Biochemist: The target is a bacterial DUF2185 domain-containing protein, and the binder is an antibody Fv, numbered sequentially along each chain.

Target: MLRRVTKLNSERRKDDSWPFRDPPEVAVFISKKILSGEEWIYCVTHDADDGAWQFHPASGFISEDDVSIVSLRTVYQLDPSIESLVDLPLGHMAWRETQRNSWEIQKNET

Starting antibody: VH: DVQLQESGPSLVKPSQTLSLTCSVTGDSITRQIWSWIRKFPGNRLEYMGYVFNRRFSGYNPSLKSRISITRDTSKNQYYLDLNSVTTEDTATYYCANAFVFYWGQGTLVTVSA VL: DIVLTQSPATLSVTPGNSVSLSCRASQSVLEGLHWYQQKSHESPRLLIKYASELNSGIPSRFSGSGSGTDFTLSINSVETEDFGMYFCQQNLHSPLTFGGGTKLEIK

Here is the predicted structure of the unmutated complex.
């Protein structure tokens, strides 16, 4: 049973359906395996230095050979559950044991 | 409000390295992922690759070991280096953001003896 | 690499008529398909992003549709300023790729 994600943004309007502070066109990093549907979004990092978003599979953090750049809109369309992470602070990551679990948030392990 | 301007030589000899600079104004280069695209005679467009930081940069497999895209945050510039060029590298070169929603004016580079 | 196949390669039209340009992807790109116009001696101009979203400043006679593998750019009542090259581009799979283009020319 999927749990309903608590809305993290303060409001929704018909003209303002985009939940993130980042524009939907911002480039983000994602695993090719997630894009193909082979894996799901296991871990999300929000980099302290430059605000970059990264979307990692359960098989490990993305590498140069597995990475793709896409828009944040594309990731949201693939998995709307990332909406619950709109307030994920810089320098933090969110992870979950399965695609149906709630996110667990912690400071990035560097 | 973001502007991209390519600069570099218009003529390069075969076997040399083609080196181009993109100057970015109106935003810090650390806030986006930046890319190079080229347009061949005959209207074929090719995405060459992108640079973000030391961990993340990506190159079109067709260019593999010949290409390097780097940046200098203090100058707000990023660069293309394409090694061992041939006449088939003659093209108009554009700098752009990662998704190519912003394009520079383009600079024609001819590779000729 | 994702191959984007545009058809027709050339489309001749009398101003005032409507046209549709096709772009077909070799595998699904979801809605990560964008359309550009390029006139002679100019940089490409973004017309449509994410299959159907009209870019700011683009006339409403342009529209886009499709998802997955089959996409269409439509121009209602073509004007003389619309002649030129049209490219589709996908940004879902690395490397990002462009279609071969459709030349829109006066009949």
């Amino acid at each position: 049973m999927l749990r309903r994600v608590t809305k993290l943004n303060s409001e929704r309007r018909k003209d303002d359906s985009w939940p993130f502070r980042d524009p939907p066109e911002v480039a983000v990093f994602i695993s090719k395996k997630i894009l193909s549907g082979e894996e799901w979004i296991y871990c999300v990092t929000h980099d302290a230095d430059d605000g970059a978003w990264q979307f990692h599979p359960a098989s490990g953090f993305i590498s140069e050979d597995d990475v793709s750049i896409v828009s944040l809109r594309t990731v949201y369309q693939l998995d709307p559950s990332i909406e619950s992470l709109v307030d994920l602070p810089l320098g933090h990551m969110a992870w979950r044991e399965t695609q149906r679990n709630s996110w667990e948030i912690q400071k990035n392990e560097t | 409000d973001v502007q991209l301007q390519e600069s570099g030589p218009s003529l390069v000899k075969p076997s040399q390295t083609l080196s181009l600079t993109c100057s970015v104004t109106g935003d810090s280069i650390t806030r986006q992922i930046w890319s190079w695209i080229r347009k061949f005679p005959g209207n074929r467009l090719e995405y060459m690759g992108y640079v973000f930081n030391r961990r993340f940069s990506g190159y079109n497999p067709s260019l593999k070991s010949r290409i390097s895209i780097t940046r200098d945050t203090s100058k707000n510039q990023y660069y293309l280096d394409l090694n061992s060029v041939t006449t088939e590298d003659t093209a108009t070169y554009y700098c752009a953001n990662a998704f190519v929603f912003y394009w520079g004016q383009g600079t024609l580079v001819t590779v000729s003896a | 690499d994702i191959v984007l196949t545009q058809s027709p390669a050339t489309l001749s039209v009398t101003p005032g008529n409507s046209v549709s340009l096709s772009c077909r992807a070799s595998q699904s790109v979801l809605e990560g398909l964008h359309w550009y116009q390029q006139k002679s001696h100019e940089s490409p101009r973004l017309l449509i992003k994410y299959a159907s979203e009209l870019n700011s400043g683009i006339p409403s006679r342009f529209s886009g549709s499709g998802s997955g593998t089959d996409f269409t750019l439509s121009i209602n009542s073509v004007e003389t300023e619309d002649f030129g090259m049209y490219f589709c581009q996908q940004n879902l799979h690395s490397p990002l790729t462009f279609g071969g283009g459709t030349k829109l020319e006066i009949k």

What is the site like?

Structural biologist: It centers on target strand residues A27, F29, I69 and V70, a hydrophobic patch bordered by helices and by acidic loop residues such as E25 and D50. All structures and outcomes here are computed rather than measured, with each effect drawn from comparing the scores of predicted interfaces. Each variant faces the baseline, the best design so far.

Biochemist: What does heavy-chain I33V + light-chain L96F do?

Structural biologist: The pair is predicted to be beneficial and becomes the baseline. Heavy-chain V33 keeps target A27 and F29 but gives up I69, which light-chain F96 now reaches where leucine makes no lasting contact. The ring may cover that hydrophobic spot better, though neither edit is isolated.

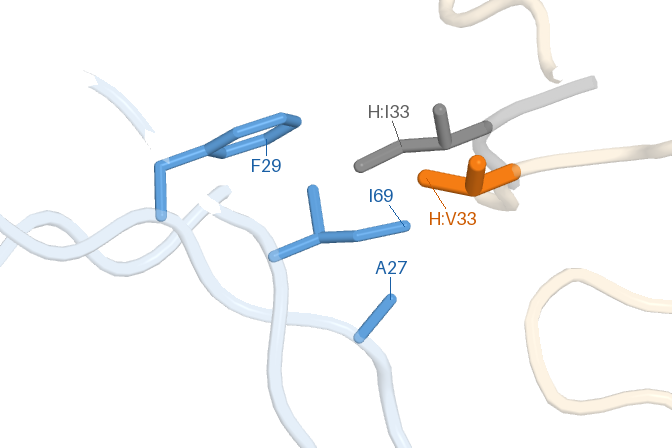
Heavy-chain I33V near target A27, F29 and I69, with the old side chain gray, the new one orange and target residues blue. Each close-up shows one of several predicted models, with close polar atoms joined by dashes; a bond that most other predictions lack is treated as absent in the text.

Biochemist: And light-chain G32D?

Structural biologist: Computed binding goes up, so the edit stays. Glycine has no stable contact, whereas aspartate rests against target T74 and hydrogen-bonds to it. A short polar side chain probably suits that threonine's hydroxyl.

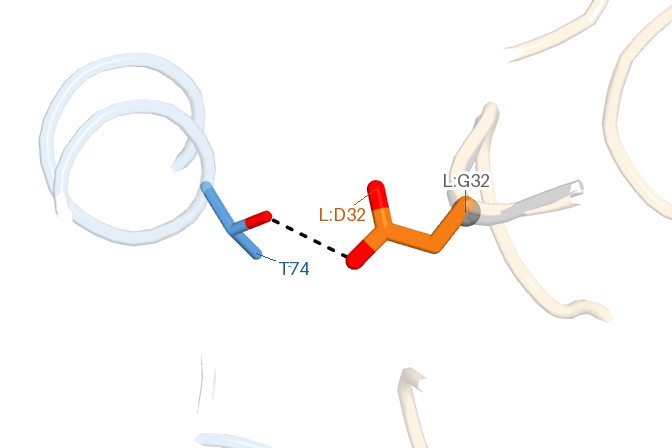
Light-chain G32D beside target T74.

Biochemist: How about heavy-chain R31H + light-chain E53Q?

Structural biologist: That is predicted to be neutral, and the baseline stands. Histidine drops the arginine's contact with target D50, and glutamine loses the salt bridge to target R73. Neither interaction appears essential.

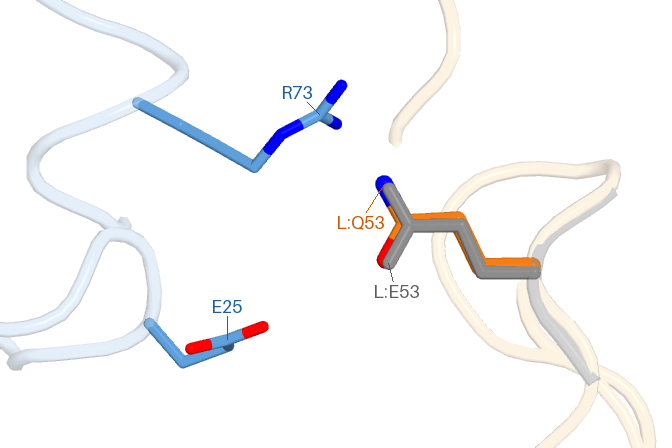
Light-chain E53Q near target E25 and R73, with the old binder overlaid on the new pose.

Biochemist: What comes of light-chain N91T + L92F + H93V?

Structural biologist: The calculation favors it, and all three edits carry forward. The old residues only graze the target. Now light-chain F92 lies against target L35 and T74, and light-chain V93 against target K32 and L35, while the new threonine stays marginal. The antibody shifts, and the backbone of light-chain S94 gains hydrogen bonds to target K32 and S68. Better hydrophobic cover of target L35 plausibly helps, but the credit belongs to the group.

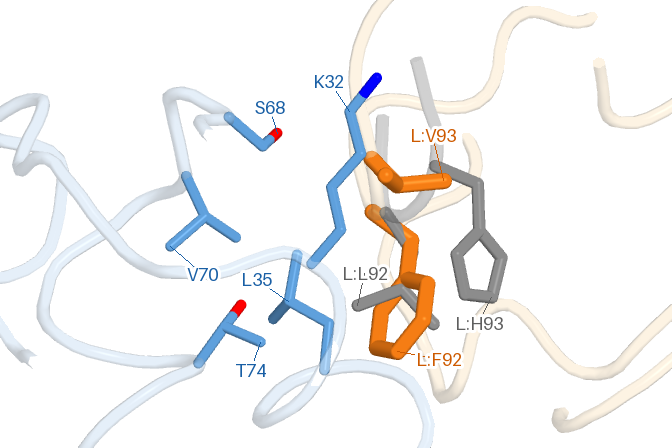
Light-chain L92F + H93V among target K32, L35, S68, V70 and T74.

Biochemist: And heavy-chain Y50S + heavy-chain F52T + light-chain E53R?

Structural biologist: Computed binding goes down sharply, so the baseline holds. Serine loses the tyrosine's contacts with target F29 and I69; threonine touches those two but abandons target D50 and A52. Arginine pairs with target D15, yet puts positive charge beside target R73, and the pose moves. Both the lost rings and the repulsion could contribute.

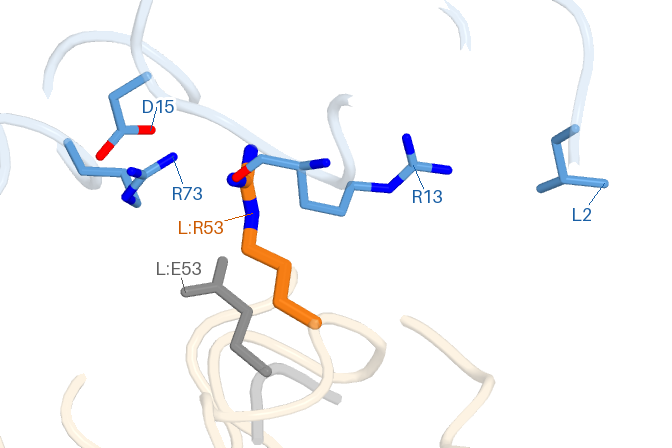
Light-chain E53R with target L2, R13, D15 and R73.

Biochemist: What about heavy-chain F101I + light-chain Y50P?

Structural biologist: It is strongly disfavored by the calculation and is dropped. Heavy-chain F101 only brushes target E25, and isoleucine loses even that. Light-chain Y50 lies against target E25 and R73, whereas proline scarcely reaches R73 in a shifted pose. Proline removes a broad ring and may also distort the loop.

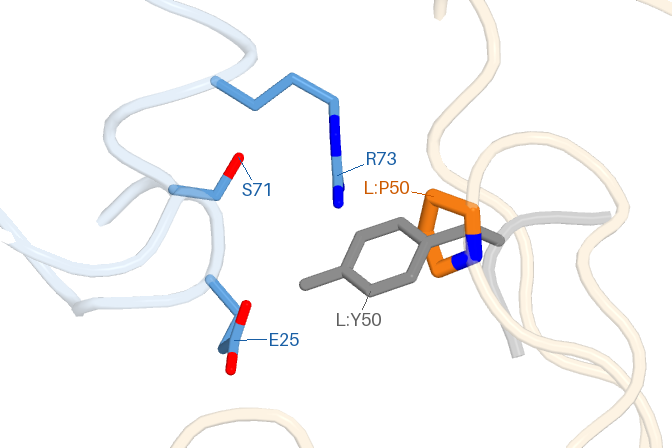
Light-chain Y50P near target E25, S71 and R73.

Biochemist: And heavy-chain R31S alone?

Structural biologist: Computed binding is about unchanged, and arginine stays. Serine loses the hydrogen bond to the target D49 backbone and the contact with D50. Heavy-chain R55 gains a salt bridge to target D50, which may compensate.

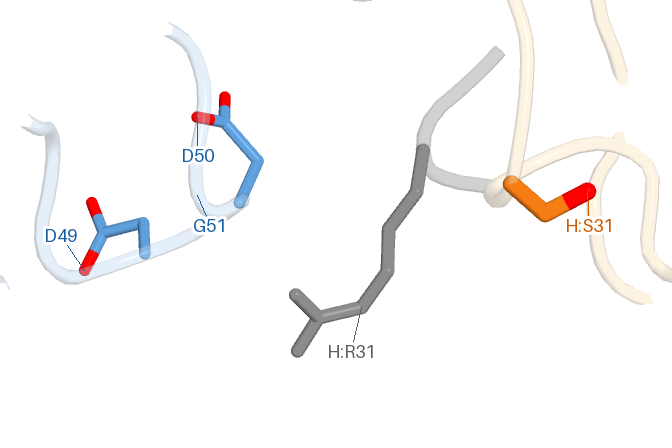
Heavy-chain R31S beside target D49, D50 and G51.

Biochemist: How does heavy-chain F52Y + R54S fare?

Structural biologist: It is roughly level by the score and is not adopted. Tyrosine keeps the ring's contacts with target F29, D50 and A52 and adds a hydrogen bond to D50. Heavy-chain N53 loses its own bond to that aspartate, so this may be an even trade. Neither residue at heavy-chain 54 engages the target consistently.

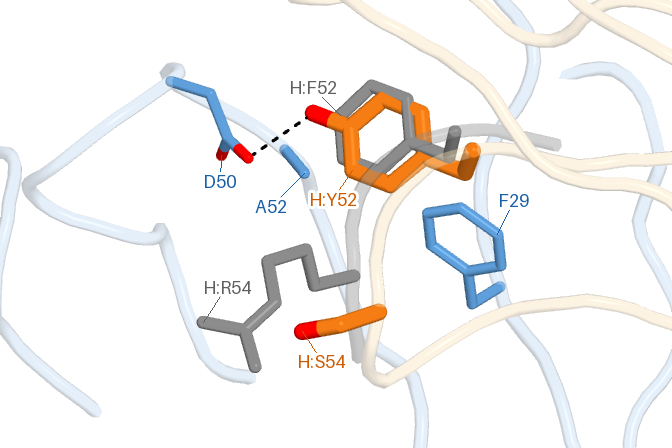
Heavy-chain F52Y + R54S with target F29, D50 and A52.

Biochemist: What of heavy-chain F99I + light-chain L30Y?

Structural biologist: It is predicted to be highly deleterious, so neither is kept. Isoleucine retains target A27 and V70 but loses S71, while tyrosine retains target L78 but loses Q77. The antibody repositions, and light-chain V93 leaves target L35. The original shapes seem to fit better, though the blame cannot be divided.

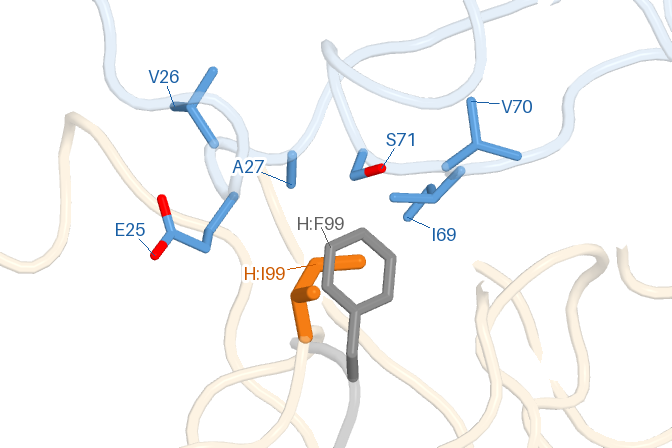
Heavy-chain F99I near target A27, I69, V70 and S71.

Biochemist: And light-chain Y50Q + E53M?

Structural biologist: That is inferior by the score, leaving the baseline in place. Glutamine keeps target R73 but loses E25, methionine cannot form the salt bridge to target R73, and light-chain K49 stops packing against target E25. Since losing that bridge is tolerated in an earlier variant, the missing ring is the likelier cause.

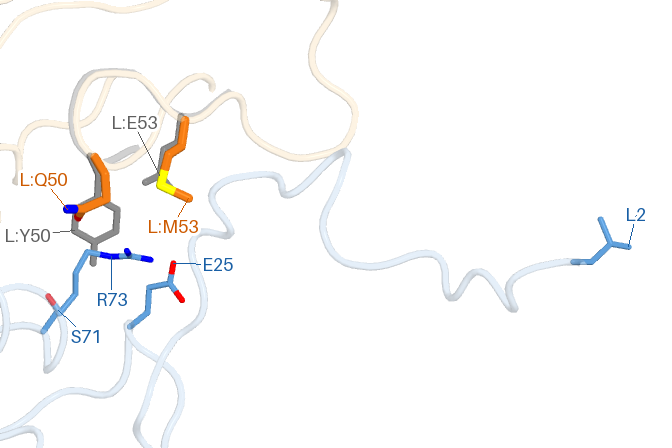
Light-chain Y50Q + E53M with target L2, E25, S71 and R73.

Biochemist: What happens with light-chain E53F + F96L?

Structural biologist: Computed binding goes down steeply, and the pair is discarded. The salt bridge to target R73 gives way to a glancing touch, and restoring leucine removes the light-chain contact with target I69. That fits a useful role for light-chain F96 without isolating it.

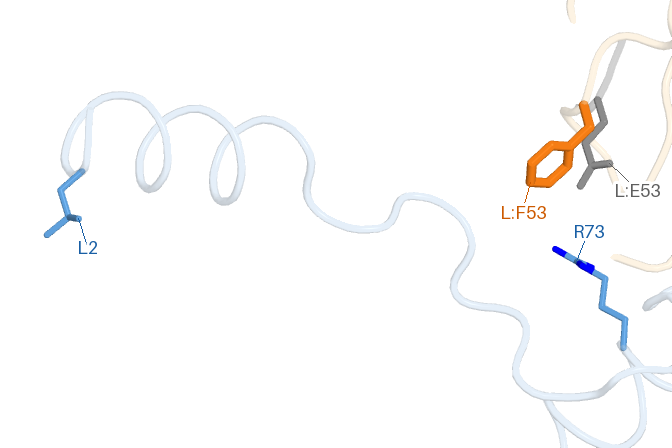
Light-chain E53F near target L2 and R73.

Biochemist: And heavy-chain Y50H + light-chain S94K?

Structural biologist: The calculation disfavors it, so the baseline remains. Histidine keeps target I69 but loses F29. Lysine adds packing and hydrogen bonds to the backbone of target E64 and V67, but forfeits the serine's side-chain bond to target S68. The additions apparently fail to offset the losses.

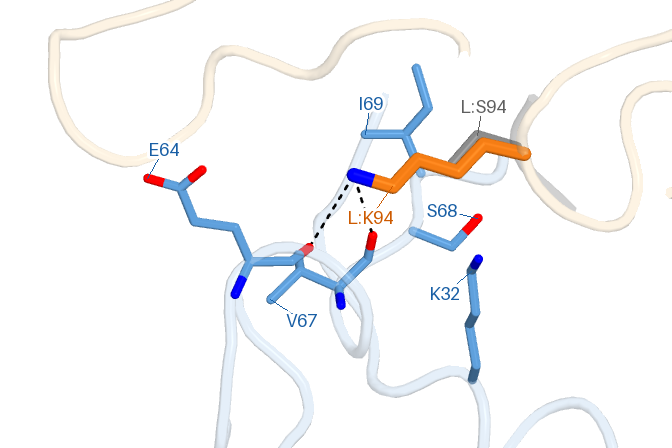
Light-chain S94K among target K32, E64, V67 and S68.

Biochemist: How about heavy-chain F52Y + light-chain S94T?

Structural biologist: This variant is superior by the score and becomes the baseline. Tyrosine again adds a hydrogen bond to target D50. Threonine preserves the serine's backbone bonds to target K32 and S68, along with its side-chain bond to S68.

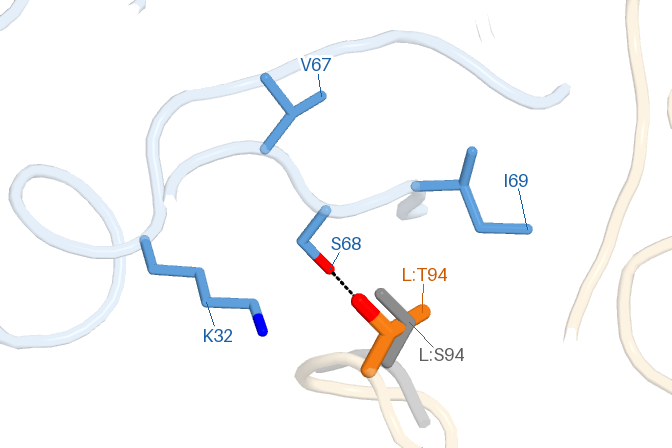
Light-chain S94T with target K32, V67, S68 and I69.

Biochemist: What does the reversal, light-chain T94S, do alone?

Structural biologist: It is predicted to be deleterious, so threonine itself contributes and stays. Both residues make the same hydrogen bonds to target K32 and S68, leaving the difference unexplained by contacts. Perhaps the branched side chain steadies the loop.

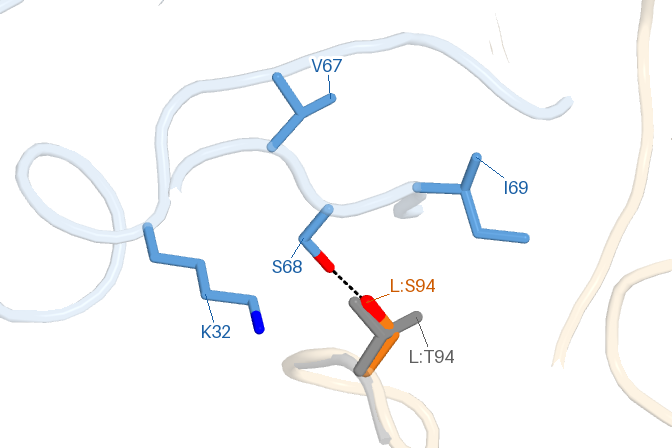
Light-chain T94S with target K32, V67, S68 and I69.

Biochemist: And heavy-chain Y50F + heavy-chain Y52R + light-chain L30D?

Structural biologist: Computed binding goes down, and none is kept. Phenylalanine holds target I69 and adds F29. Arginine forms salt bridges with target D47, D49 and D50 but loses the ring's packing against D50 and A52. Aspartate gives up the leucine's contacts with target Q77 and L78. Lost packing may outweigh the new charge pairs.

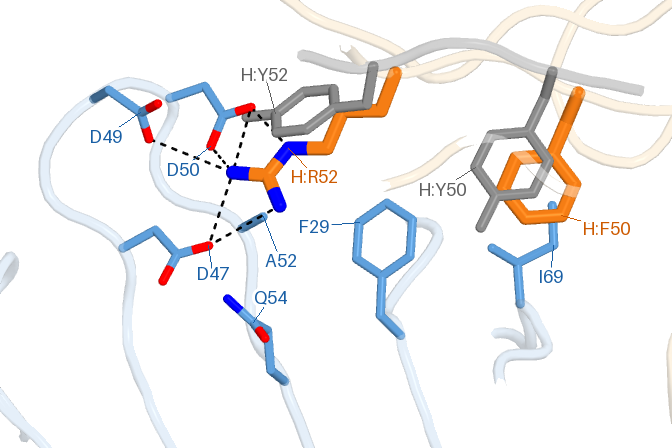
Heavy-chain Y50F + Y52R near target F29, D47, D49, D50, A52 and I69.

Biochemist: What about heavy-chain Y50R?

Structural biologist: It is predicted to be neutral, so tyrosine remains. Arginine still touches target I69 and adds a hydrogen bond to the target V67 backbone, while contacts elsewhere with target A27 and Q77 lapse. A ring seems optional here.

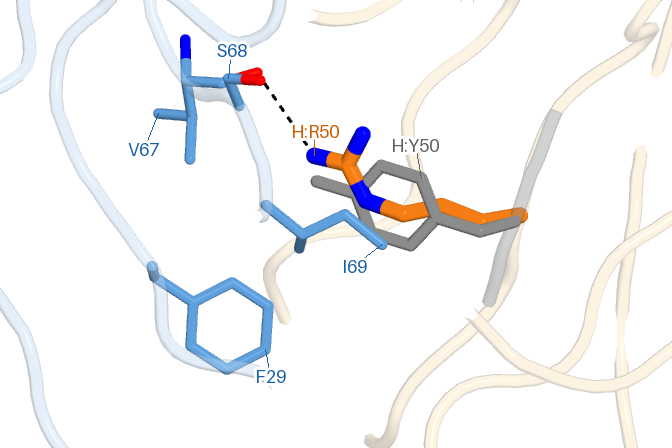
Heavy-chain Y50R beside target F29, V67, S68 and I69.

Biochemist: And heavy-chain Y50I + light-chain F92H?

Structural biologist: It is far inferior by the score and is set aside. Isoleucine maintains contact with target I69, but histidine merely skims target L35 and T74, where phenylalanine sits snugly. A smaller, more polar ring probably suits that surface poorly, although isoleucine may share the cost.

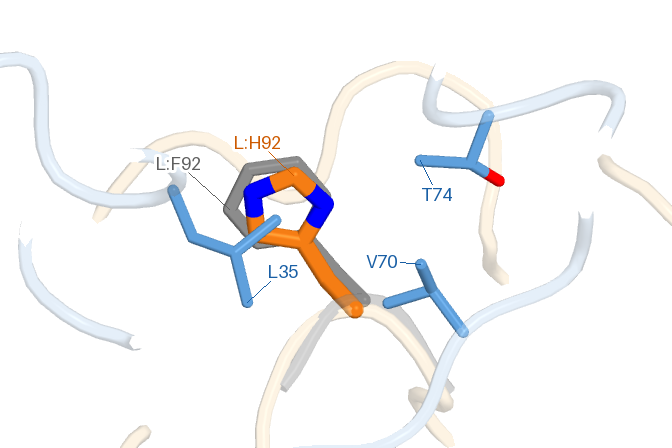
Light-chain F92H near target L35, V70 and T74.

Biochemist: How does heavy-chain F56M + light-chain D32F + light-chain F92Y fare?

Structural biologist: The calculation strongly disfavors it, and the baseline stands. Methionine keeps target F29 but loses Q54, F61 and V67. Light-chain F32 spreads over target R73, T74 and Q77 without the aspartate's hydrogen bond, while tyrosine keeps its packing and adds a bond to the target L35 backbone. The pose changes and light-chain L30 leaves target Q77 and L78, possibly crowded out by the new bulk.

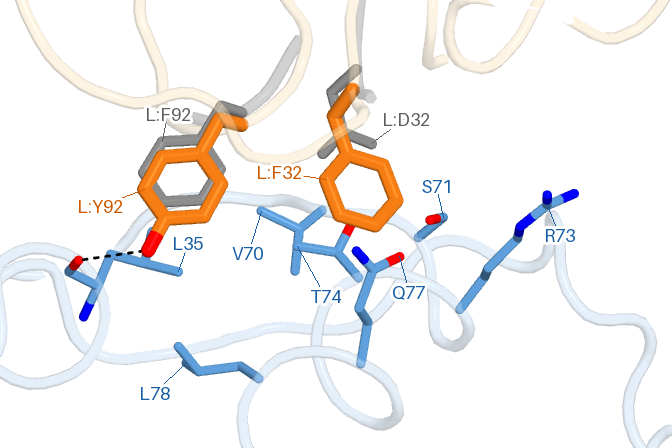
Light-chain D32F + F92Y among target L35, R73, T74, Q77 and L78.

Biochemist: Which design is best overall?

Structural biologist: The one carrying heavy-chain I33V + F52Y and light-chain G32D + N91T + L92F + H93V + S94T + L96F. It is far superior to the start by the score, and its interface is predicted with confidence.

Final antibody: VH: DVQLQESGPSLVKPSQTLSLTCSVTGDSITRQVWSWIRKFPGNRLEYMGYVYNRRFSGYNPSLKSRISITRDTSKNQYYLDLNSVTTEDTATYYCANAFVFYWGQGTLVTVSA VL: DIVLTQSPATLSVTPGNSVSLSCRASQSVLEDLHWYQQKSHESPRLLIKYASELNSGIPSRFSGSGSGTDFTLSINSVETEDFGMYFCQQTFVTPFTFGGGTKLEIK

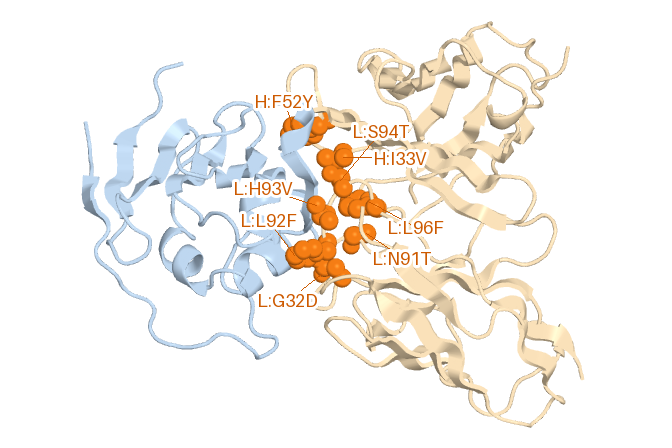
The whole final complex, with the target pale blue, the binder pale orange and side chains that differ from the start as orange spheres.

Biochemist: So what does this target want from a binder?

Structural biologist: The predictions favor aromatic cover of its strands: heavy-chain Y52 and F56 around target F29, heavy-chain F99 over target A27 and V70, and light-chain F96 on target I69. On the helices, they favor hydrophobic light-chain F92 and V93 at target L35, light-chain L30 at target L78, and the light-chain Y50 ring against target R73. Most of that evidence comes from combined edits. The individually supported choices are small and polar: light-chain D32 bonding to target T74, and light-chain T94 to target S68.

Heavy-chain 31 tolerates change, and heavy-chain 50 accepts arginine. The predictions argue against shrinking the main rings, placing positive charge beside target R73, or giving up close packing for extra salt bridges and hydrogen bonds.